The target was a type II toxin-antitoxin system RelE/ParE family toxin from bacteria.

Target sequence: MSFEVDTIPNFEREAKRLKKKYSSLKNELTLLIEELENNPLQGTPLKNSFYKIRLSIKSKGKGKRGGARVITLVKVVAQKVYLVSIYDKSEQSDIDEAELGRIILELT

Starting antibody Fv, numbered sequentially along each chain: VH: QVQLVQSGAEVKKPGASVKVSCKASGYTFTRYDINWVRQAPGQGLEWMGEILVGAGDAYYDEKFQGRVTMTRDTSISTAYMELSRLRSDDTAVYYCARSDRLGLDGMDYWGQGTTVTVSS VL: DIQMTQSPSFLSASVGDRVTITCRASQSIYGLLAWYQQKPEKAPKRLIYKASTLQSGVPSRFSGSGSGTEFTLTISSLQPEDFATYYCQQDTGVSPTFGQGTKLEIK

Predicted starting complex, target first:
């Protein structure tokens, strides 16, 4: 089953910032998107069809904690996955429901 | 079919400004970003900057910081690049080029180019 | 900025020849390299992205390889329409930069 991967303005801004910081990040995102097209439900389930995916960042170095986290919203009936947020684990430990609520308003 | 159609050639004096337009059709304008790339006569390609069409944020190469402004009008599917304080070495063909807003695939469709000549 | 250096700057070849163009980055760009073809007075056309992924509609005689700092574009059997200028471009998302170009001329 093949899903369409798309994004929202919040993800675009956050990804642009991290690409400036980590030169390998675009490559890791490319691989993740290819995986999501065929395995859209990967990662840790959150509420309301959100998922949290761990993303390694090679340019971040071996001693740095946690890589990045990518938040997805999966719409199974539409066969779409939205990339809604990305954060550097060393800068932000998690994402909460209020933040997700604000972010998904961009989908409307 | 994806198309990027740019405004016509411009002749400018040193010190003036130029604003080039890039009208998109055949796709959802806000789902992609627009890059601006220039090429001086007989020279290679030089990336100037991009605008994230959905978000509205623009990012410029260091060389053009302070002289370039990139904007868009989503109601008419048009991106703009304005370069100020023109010099003779700004004489070039200016291209707009679309990239995936995921930022993964680079510049897949290009406008036809706009020749800007800066001379006294 | 990441500097991209192509070699050779000029290449003369005959129809049917195998041609290789190289591109070197001043620092690792992983596999984040694109190749473009440009004909006189025309906009560039993307051939390859992610170092080796062929753009849809591009003939299979074009191929790309490499990672890190060294990359190649190969044309396995030149056709008349392949005489053009070729550019590499680093695509890490930080101020994309292009190589200086390789002009491929008919012998």
């Amino acid at each position: 089953m093949s899903f369409e991967v798309d994004t929202i303005p919040n993800f675009e801004r956050e990804a642009k910032r991290l690409k400036k910081k980590y030169s390998s990040l675009k490559n890791e995102l490319t691989l993740l998107i290819e995986e999501l097209e065929n395995n859209p439900l990967q990662g840790t389930p959150l509420k309301n069809s959100f998922y949290k995916i761990r993303l390694s960042i090679k340019s971040k170095g071996k001693g740095k904690r946690g890589g990045a986290r990518v938040i997805t919203l999966v719409k199974v009936v539409a066969q779409k996955v939205y990339l809604v947020s990305i954060y550097d684990k060393s800068e932000q430990s998690d994402i909460d429901e209020a933040e997700l609520g604000r972010i998904i308003l961009e989908l409307t | 079919q994806v198309q990027l159609v740019q405004s016509g050639a411009e002749v400018k004096k040193p010190g003036a400004s130029v604003k080039v337009s890039c009208k998109a059709s055949g796709y959802t304008f806000t789902r992609y970003d627009i890059n601006w790339v220039r090429q001086a006569p007989g020279q290679g390609l030089e990336w100037m900057g991009e605008i994230l069409v959905g978000a509205g944020d623009a990012y410029y190469d260091e060389k053009f910081q302070g002289r370039v402004t990139m904007t868009r009008d989503t109601s008419i599917s048009t991106a703009y690049m304005e370069l100020s304080r023109l010099r003779s070495d700004d004489t070039a063909v200016y291209y707009c080029a679309r990239s995936d807003r995921l930022g993964l695939d680079g510049m897949d469709y290009w406008g036809q180019g706009t020749t800007v000549t800066v001379s006294s | 900025d990441i500097q991209m250096t192509q070699s050779p700057s000029f290449l003369s070849a005959s129809v049917g020849d195998r041609v290789t163009i190289t591109c070197r980055a001043s620092q690792s760009i992983y596999g984040l390299l694109a190749w473009y073809q440009q004909k006189p007075e025309k906009a560039p056309k993307r051939l390859i992205y992610k170092a080796s992924t062929l753009q849809s509609g591009v003939p299979s005689r074009f191929s790309g390889s490499g990672s890190g700092t060294e990359f190649t574009l190969t044309i396995s059997s030149l056709q008349p329409e392949d005489f053009a200028t070729y550019y590499c471009q680093q695509d890490t998302g930080v101020s994309p930069t292009f190589g200086q170009g390789t002009k491929l001329e008919i012998k």

Every structure and every statement about binding below comes from computation, not from experiment.

## Step 1: VL D91Y

VL D91Y was predicted to be neutral. The aspartate had held target K26 through both a salt bridge and a backbone hydrogen bond, and tyrosine kept only the backbone bond. The salt bridge from VL K50 to target E34 also disappeared. The charge at VL 91 therefore seemed dispensable, but with nothing gained, the starting design remained the parent.

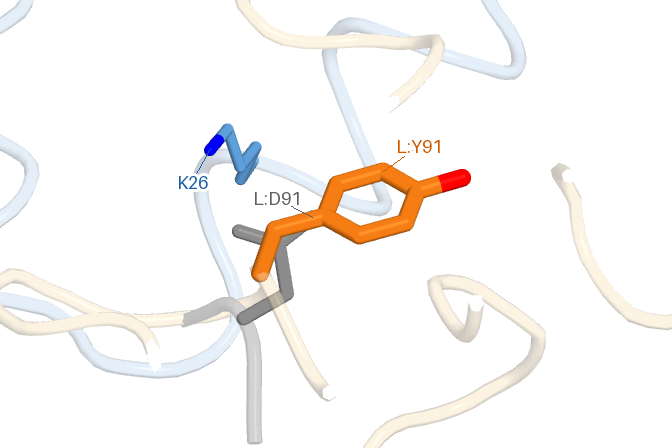
VL D91Y beside target K26, with the old side chain in gray, the new one in orange and the target in blue. These views use one predicted model apiece and draw its polar contacts as dashes; only those that persist from model to model count as bonds in the text.

## Step 2: VH L52D

With VH L52D, the design was predicted to bind far worse. Leucine had only grazed target E12, whereas aspartate lay against target K16 and formed a salt bridge with it. VH D33 also paired with K16, while VH E50 lost its own bridge to that lysine. Crowding a third carboxylate around one lysine may have cost more than the new pairings returned.

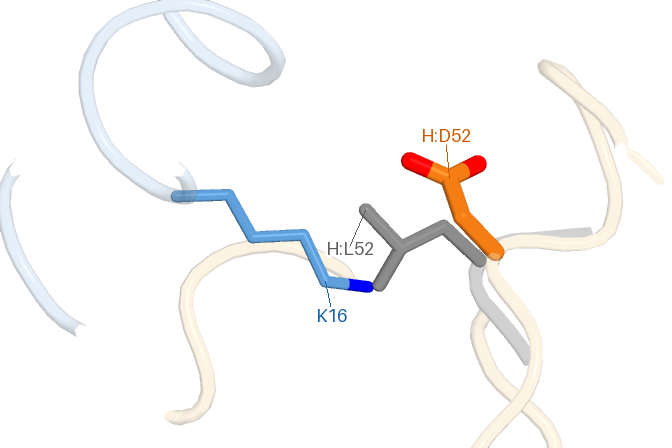
VH L52D and target K16, with the old binder superimposed on the new pose.

## Step 3: VL T92D

VL T92D made the design much less likely to bind, by the model. Threonine had made marginal contact with target K19, S23 and K26. An acid near two lysines might look attractive, but the variant could not be placed reliably on the target, so no new contacts were available to explain the result.

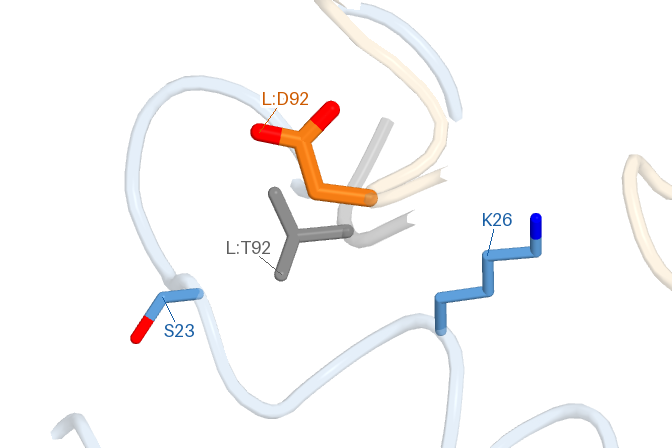
VL T92D with target S23 and K26.

## Step 4: VH L102N

VH L102N was expected to hurt binding. This CDR-H3 leucine had rested on target T7 and I33, which asparagine scarcely reached. Its backbone hydrogen bond to target K19 was lost, as was the one from VH G103 to target K26. A polar amide was probably a poor replacement for a hydrocarbon side chain on this patch.

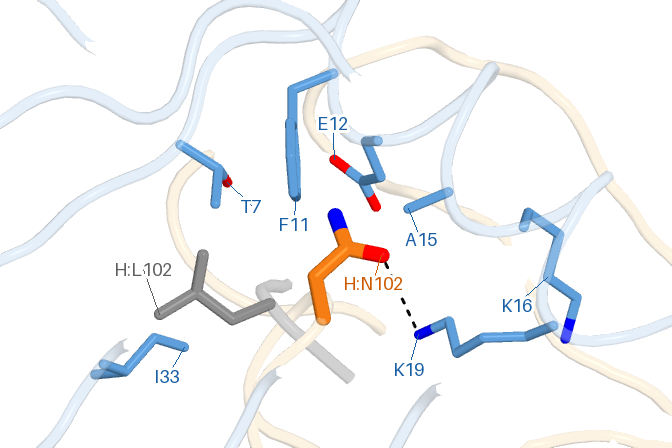
VH L102N among target residues including T7, F11, K19 and I33.

## Step 5: VH D33N

VH D33N was predicted to be beneficial, and the variant became the parent. The CDR-H1 aspartate had sat close to target E12, putting two negative charges together. Asparagine, similar in shape but uncharged, touched E12 only lightly. Relief of that repulsion plausibly outweighed two losses elsewhere: the salt bridge from VH R101 to target D6 and the backbone bond from VH G103 to target K26.

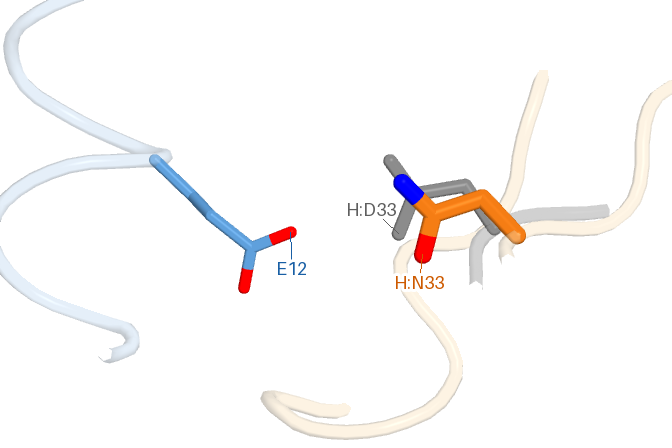
VH D33N next to target E12.

## Step 6: VH L104F

The VH L104F variant was predicted to bind worse than its new parent. Leucine had packed against target T30 and I33, while phenylalanine lay against target K26 instead. The larger, rigid ring may have fitted the original spot poorly. VH R101 recovered its bonds to target D6 and the T7 backbone, but that did not compensate.

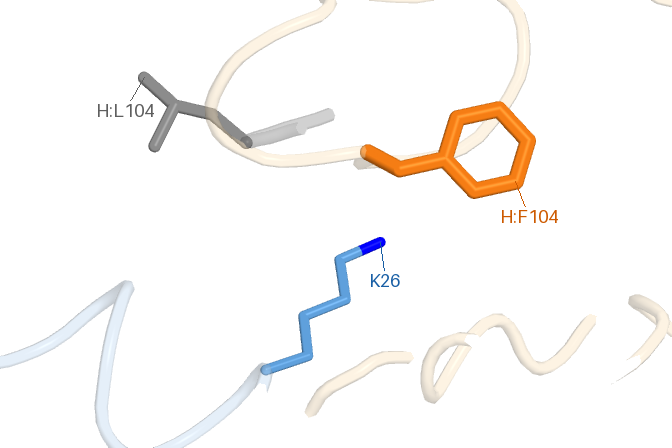
VH L104F and target K26, with the old binder overlaid on the new pose.

## Step 7: VH D57T

VH D57T was predicted to be strongly deleterious. The CDR-H2 aspartate had leaned on target R13 and formed a salt bridge with it, a pairing that neutral threonine cannot make. No dependable pose emerged for the variant, so the importance of that bridge was an inference from the parent alone.

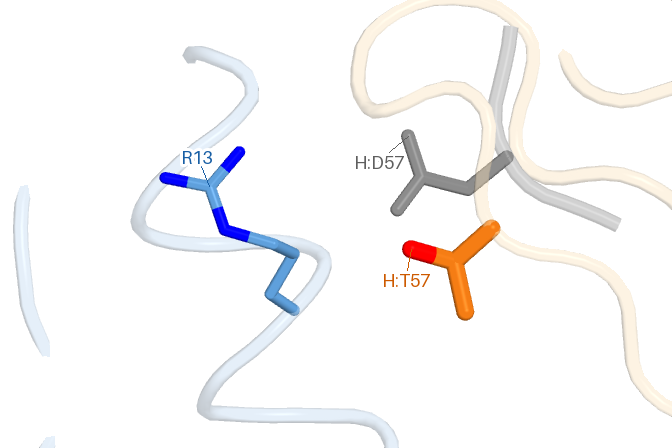
VH D57T near target R13.

## Step 8: VH N33K

VH N33K was expected to hurt binding badly. Asparagine had just brushed target E12, and although lysine could in principle pair with that glutamate, the model found no convincing arrangement of the complex. Together with step 5, this suggested that the site preferred a compact, neutral residue. Removing a repulsive charge and reversing it were not equivalent.

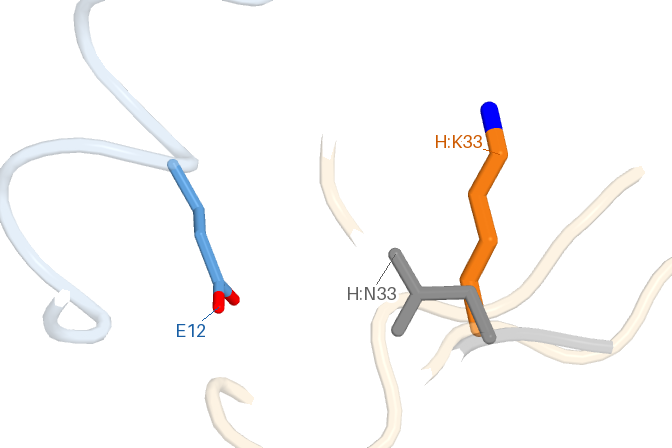
VH N33K with target E12.

## Step 9: VH R101Y

By the model, VH R101Y left the antibody far less likely to bind. Arginine had packed against target T7 and E12 and formed a salt bridge with E12. With tyrosine, the binding mode became uncertain. This acidic part of the target probably called for a flexible, positive side chain rather than a neutral ring.

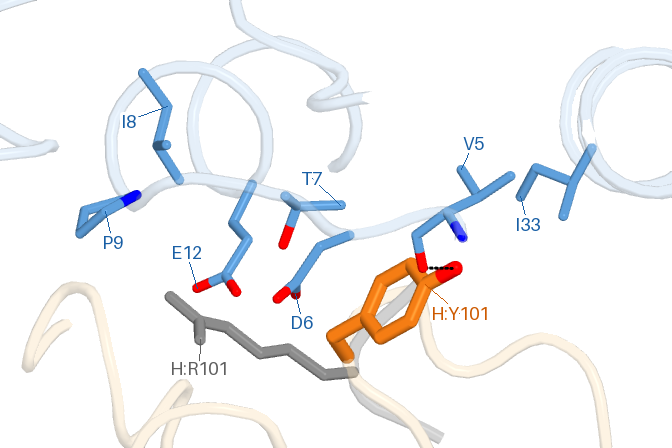
VH R101Y among target residues including D6, T7 and E12.

## Step 10: VL T92N

VL T92N was predicted to bind better, and it joined VH D33N in the parent. Where threonine had hardly engaged the target, asparagine hydrogen-bonded to target K19 through both its backbone and its side chain, and also to the backbone of target S23. Given the result for aspartate in step 3, the neutral amide's ability to donate hydrogen bonds may have mattered.

CDR-H3 contacts shifted too. VH R101 gained bonds to target D6 and T7, and VH L102 reached target F11, while VH L104 left target T30 and I33.

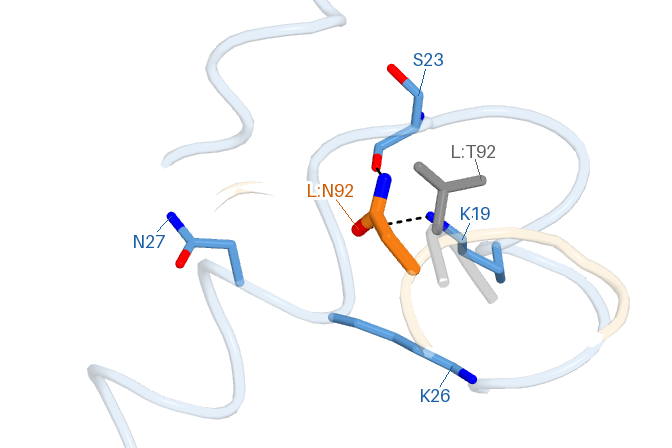
VL T92N with target K19, S23, K26 and N27.

## Step 11: VH L102D

Binding was predicted to be far worse with VH L102D. In the parent, leucine sat against target T7 and F11, but the aspartate variant had no trustworthy pose. Burying a carboxylate against a largely nonpolar surface is costly, which could explain why the setback was larger than that for asparagine in step 4.

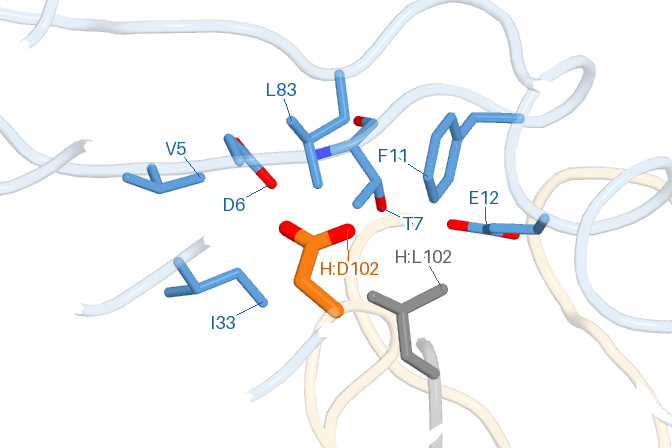
VH L102D superimposed on the earlier design's pose, with target residues including T7, F11 and I33.

## Step 12: VH Y59L

VH Y59L was predicted to be deleterious. Leucine still packed against target K16, as tyrosine had, and VH N33 and L52 gained contacts with target E12. However, VH R101 lost its salt bridges to target D6 and E12. The broad ring may have supported the lysine in a way that kept the wider interface aligned.

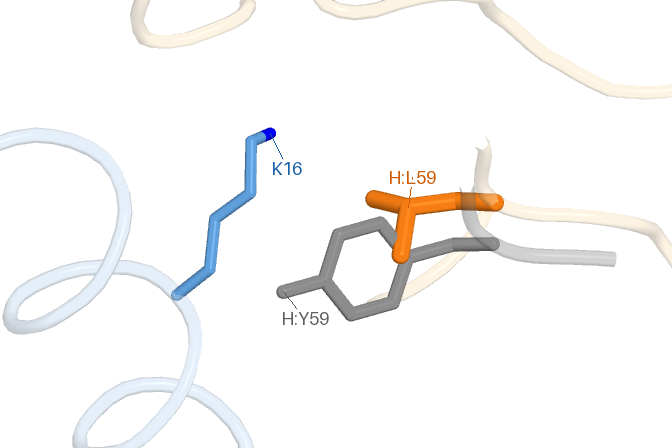
VH Y59L beside target K16.

## Step 13: VH L102R

VH L102R made binding less likely, by the model. Arginine kept the contact with target T7, reached I33 and hydrogen-bonded to the V5 backbone, but it gave up F11. Its long hydrocarbon stem may have partly imitated leucine, as aspartate could not. Even so, all three polar or charged replacements fell short, pointing to a hydrophobic preference here.

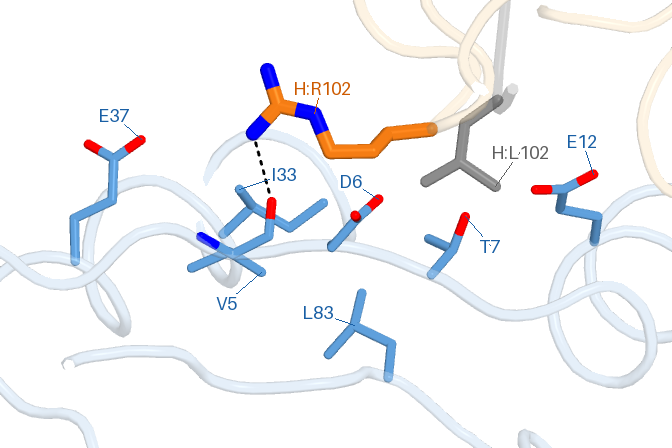
VH L102R among target residues including V5, T7 and I33.

## Step 14: VH Y59R

VH Y59R was expected to hurt binding severely. Tyrosine's packing against target K16 gave way to a positive charge close to that lysine. Repulsion was a likely reason that arginine fared worse than leucine, which had at least preserved the packing.

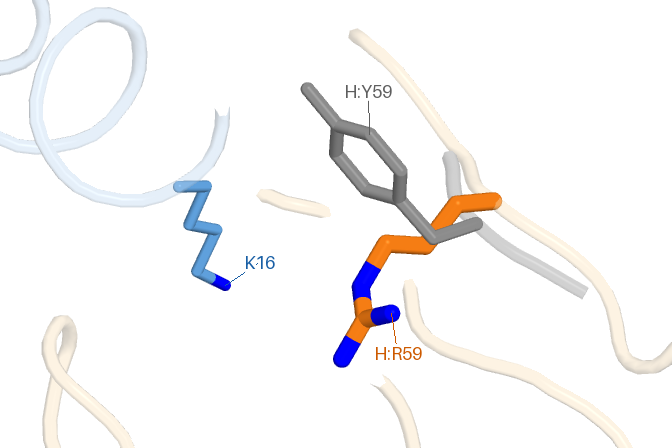
VH Y59R next to target K16.

## Step 15: VH R101K

VH R101K was expected to help binding and was kept. Lysine retained the salt bridges to target D6 and E12 and the hydrogen bond to the T7 backbone, while shedding arginine's other contacts with T7. Elsewhere, VL G93 gained a backbone hydrogen bond to target K26, and VH R31 no longer lay near the like charge of target K80. The slimmer cation may have let the interface settle while supplying the charge that tyrosine lacked.

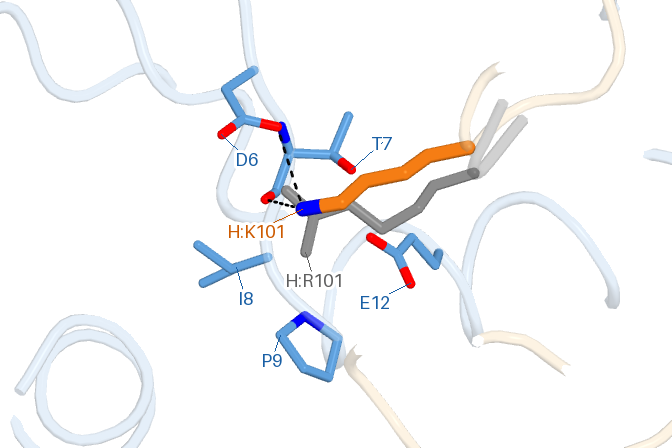
VH R101K with target D6, T7, I8, P9 and E12.

## What the predictions favored

The best design carried VH D33N + VH R101K + VL T92N and was predicted to bind far better than the starting antibody, with a confidently modelled interface.

Final sequence: VH: QVQLVQSGAEVKKPGASVKVSCKASGYTFTRYNINWVRQAPGQGLEWMGEILVGAGDAYYDEKFQGRVTMTRDTSISTAYMELSRLRSDDTAVYYCARSDKLGLDGMDYWGQGTTVTVSS VL: DIQMTQSPSFLSASVGDRVTITCRASQSIYGLLAWYQQKPEKAPKRLIYKASTLQSGVPSRFSGSGSGTEFTLTISSLQPEDFATYYCQQDNGVSPTFGQGTKLEIK

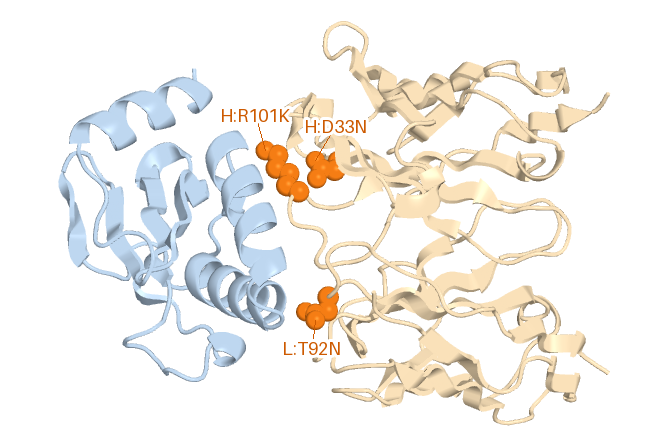
The whole final complex, with the target in pale blue, the binder in pale orange and the substituted side chains as orange spheres.

The predictions favored charges matched to each patch of the target. On the acidic side, VH 101 needed a cation, preferably lysine, for target D6 and E12, while VH R31 paired with target E4 and D6. On the basic side, VH D57 met target R13 and VH E50 met target K16. VL K50 added a bridge to target E34. Of these positions, only VH 57 and 101 were tested by substitution.

Among uncharged residues, the model preferred leucine at VH 102 against target T7 and F11, leucine over phenylalanine at VH 104, and tyrosine at VH 59 against target K16. Asparagine suited both VH 33, beside target E12, and VL 92, where it hydrogen-bonded to target K19 and S23. VL 91 held target K26 through its backbone and tolerated tyrosine.

The predictions argued against placing like charges near target E12 or K16, putting polar residues at VH 102, or removing the charge at VH 57 or 101. They also disfavored new charges at VH 33, VH 52 and VL 92, even though an opposite charge on the target lay nearby in each case.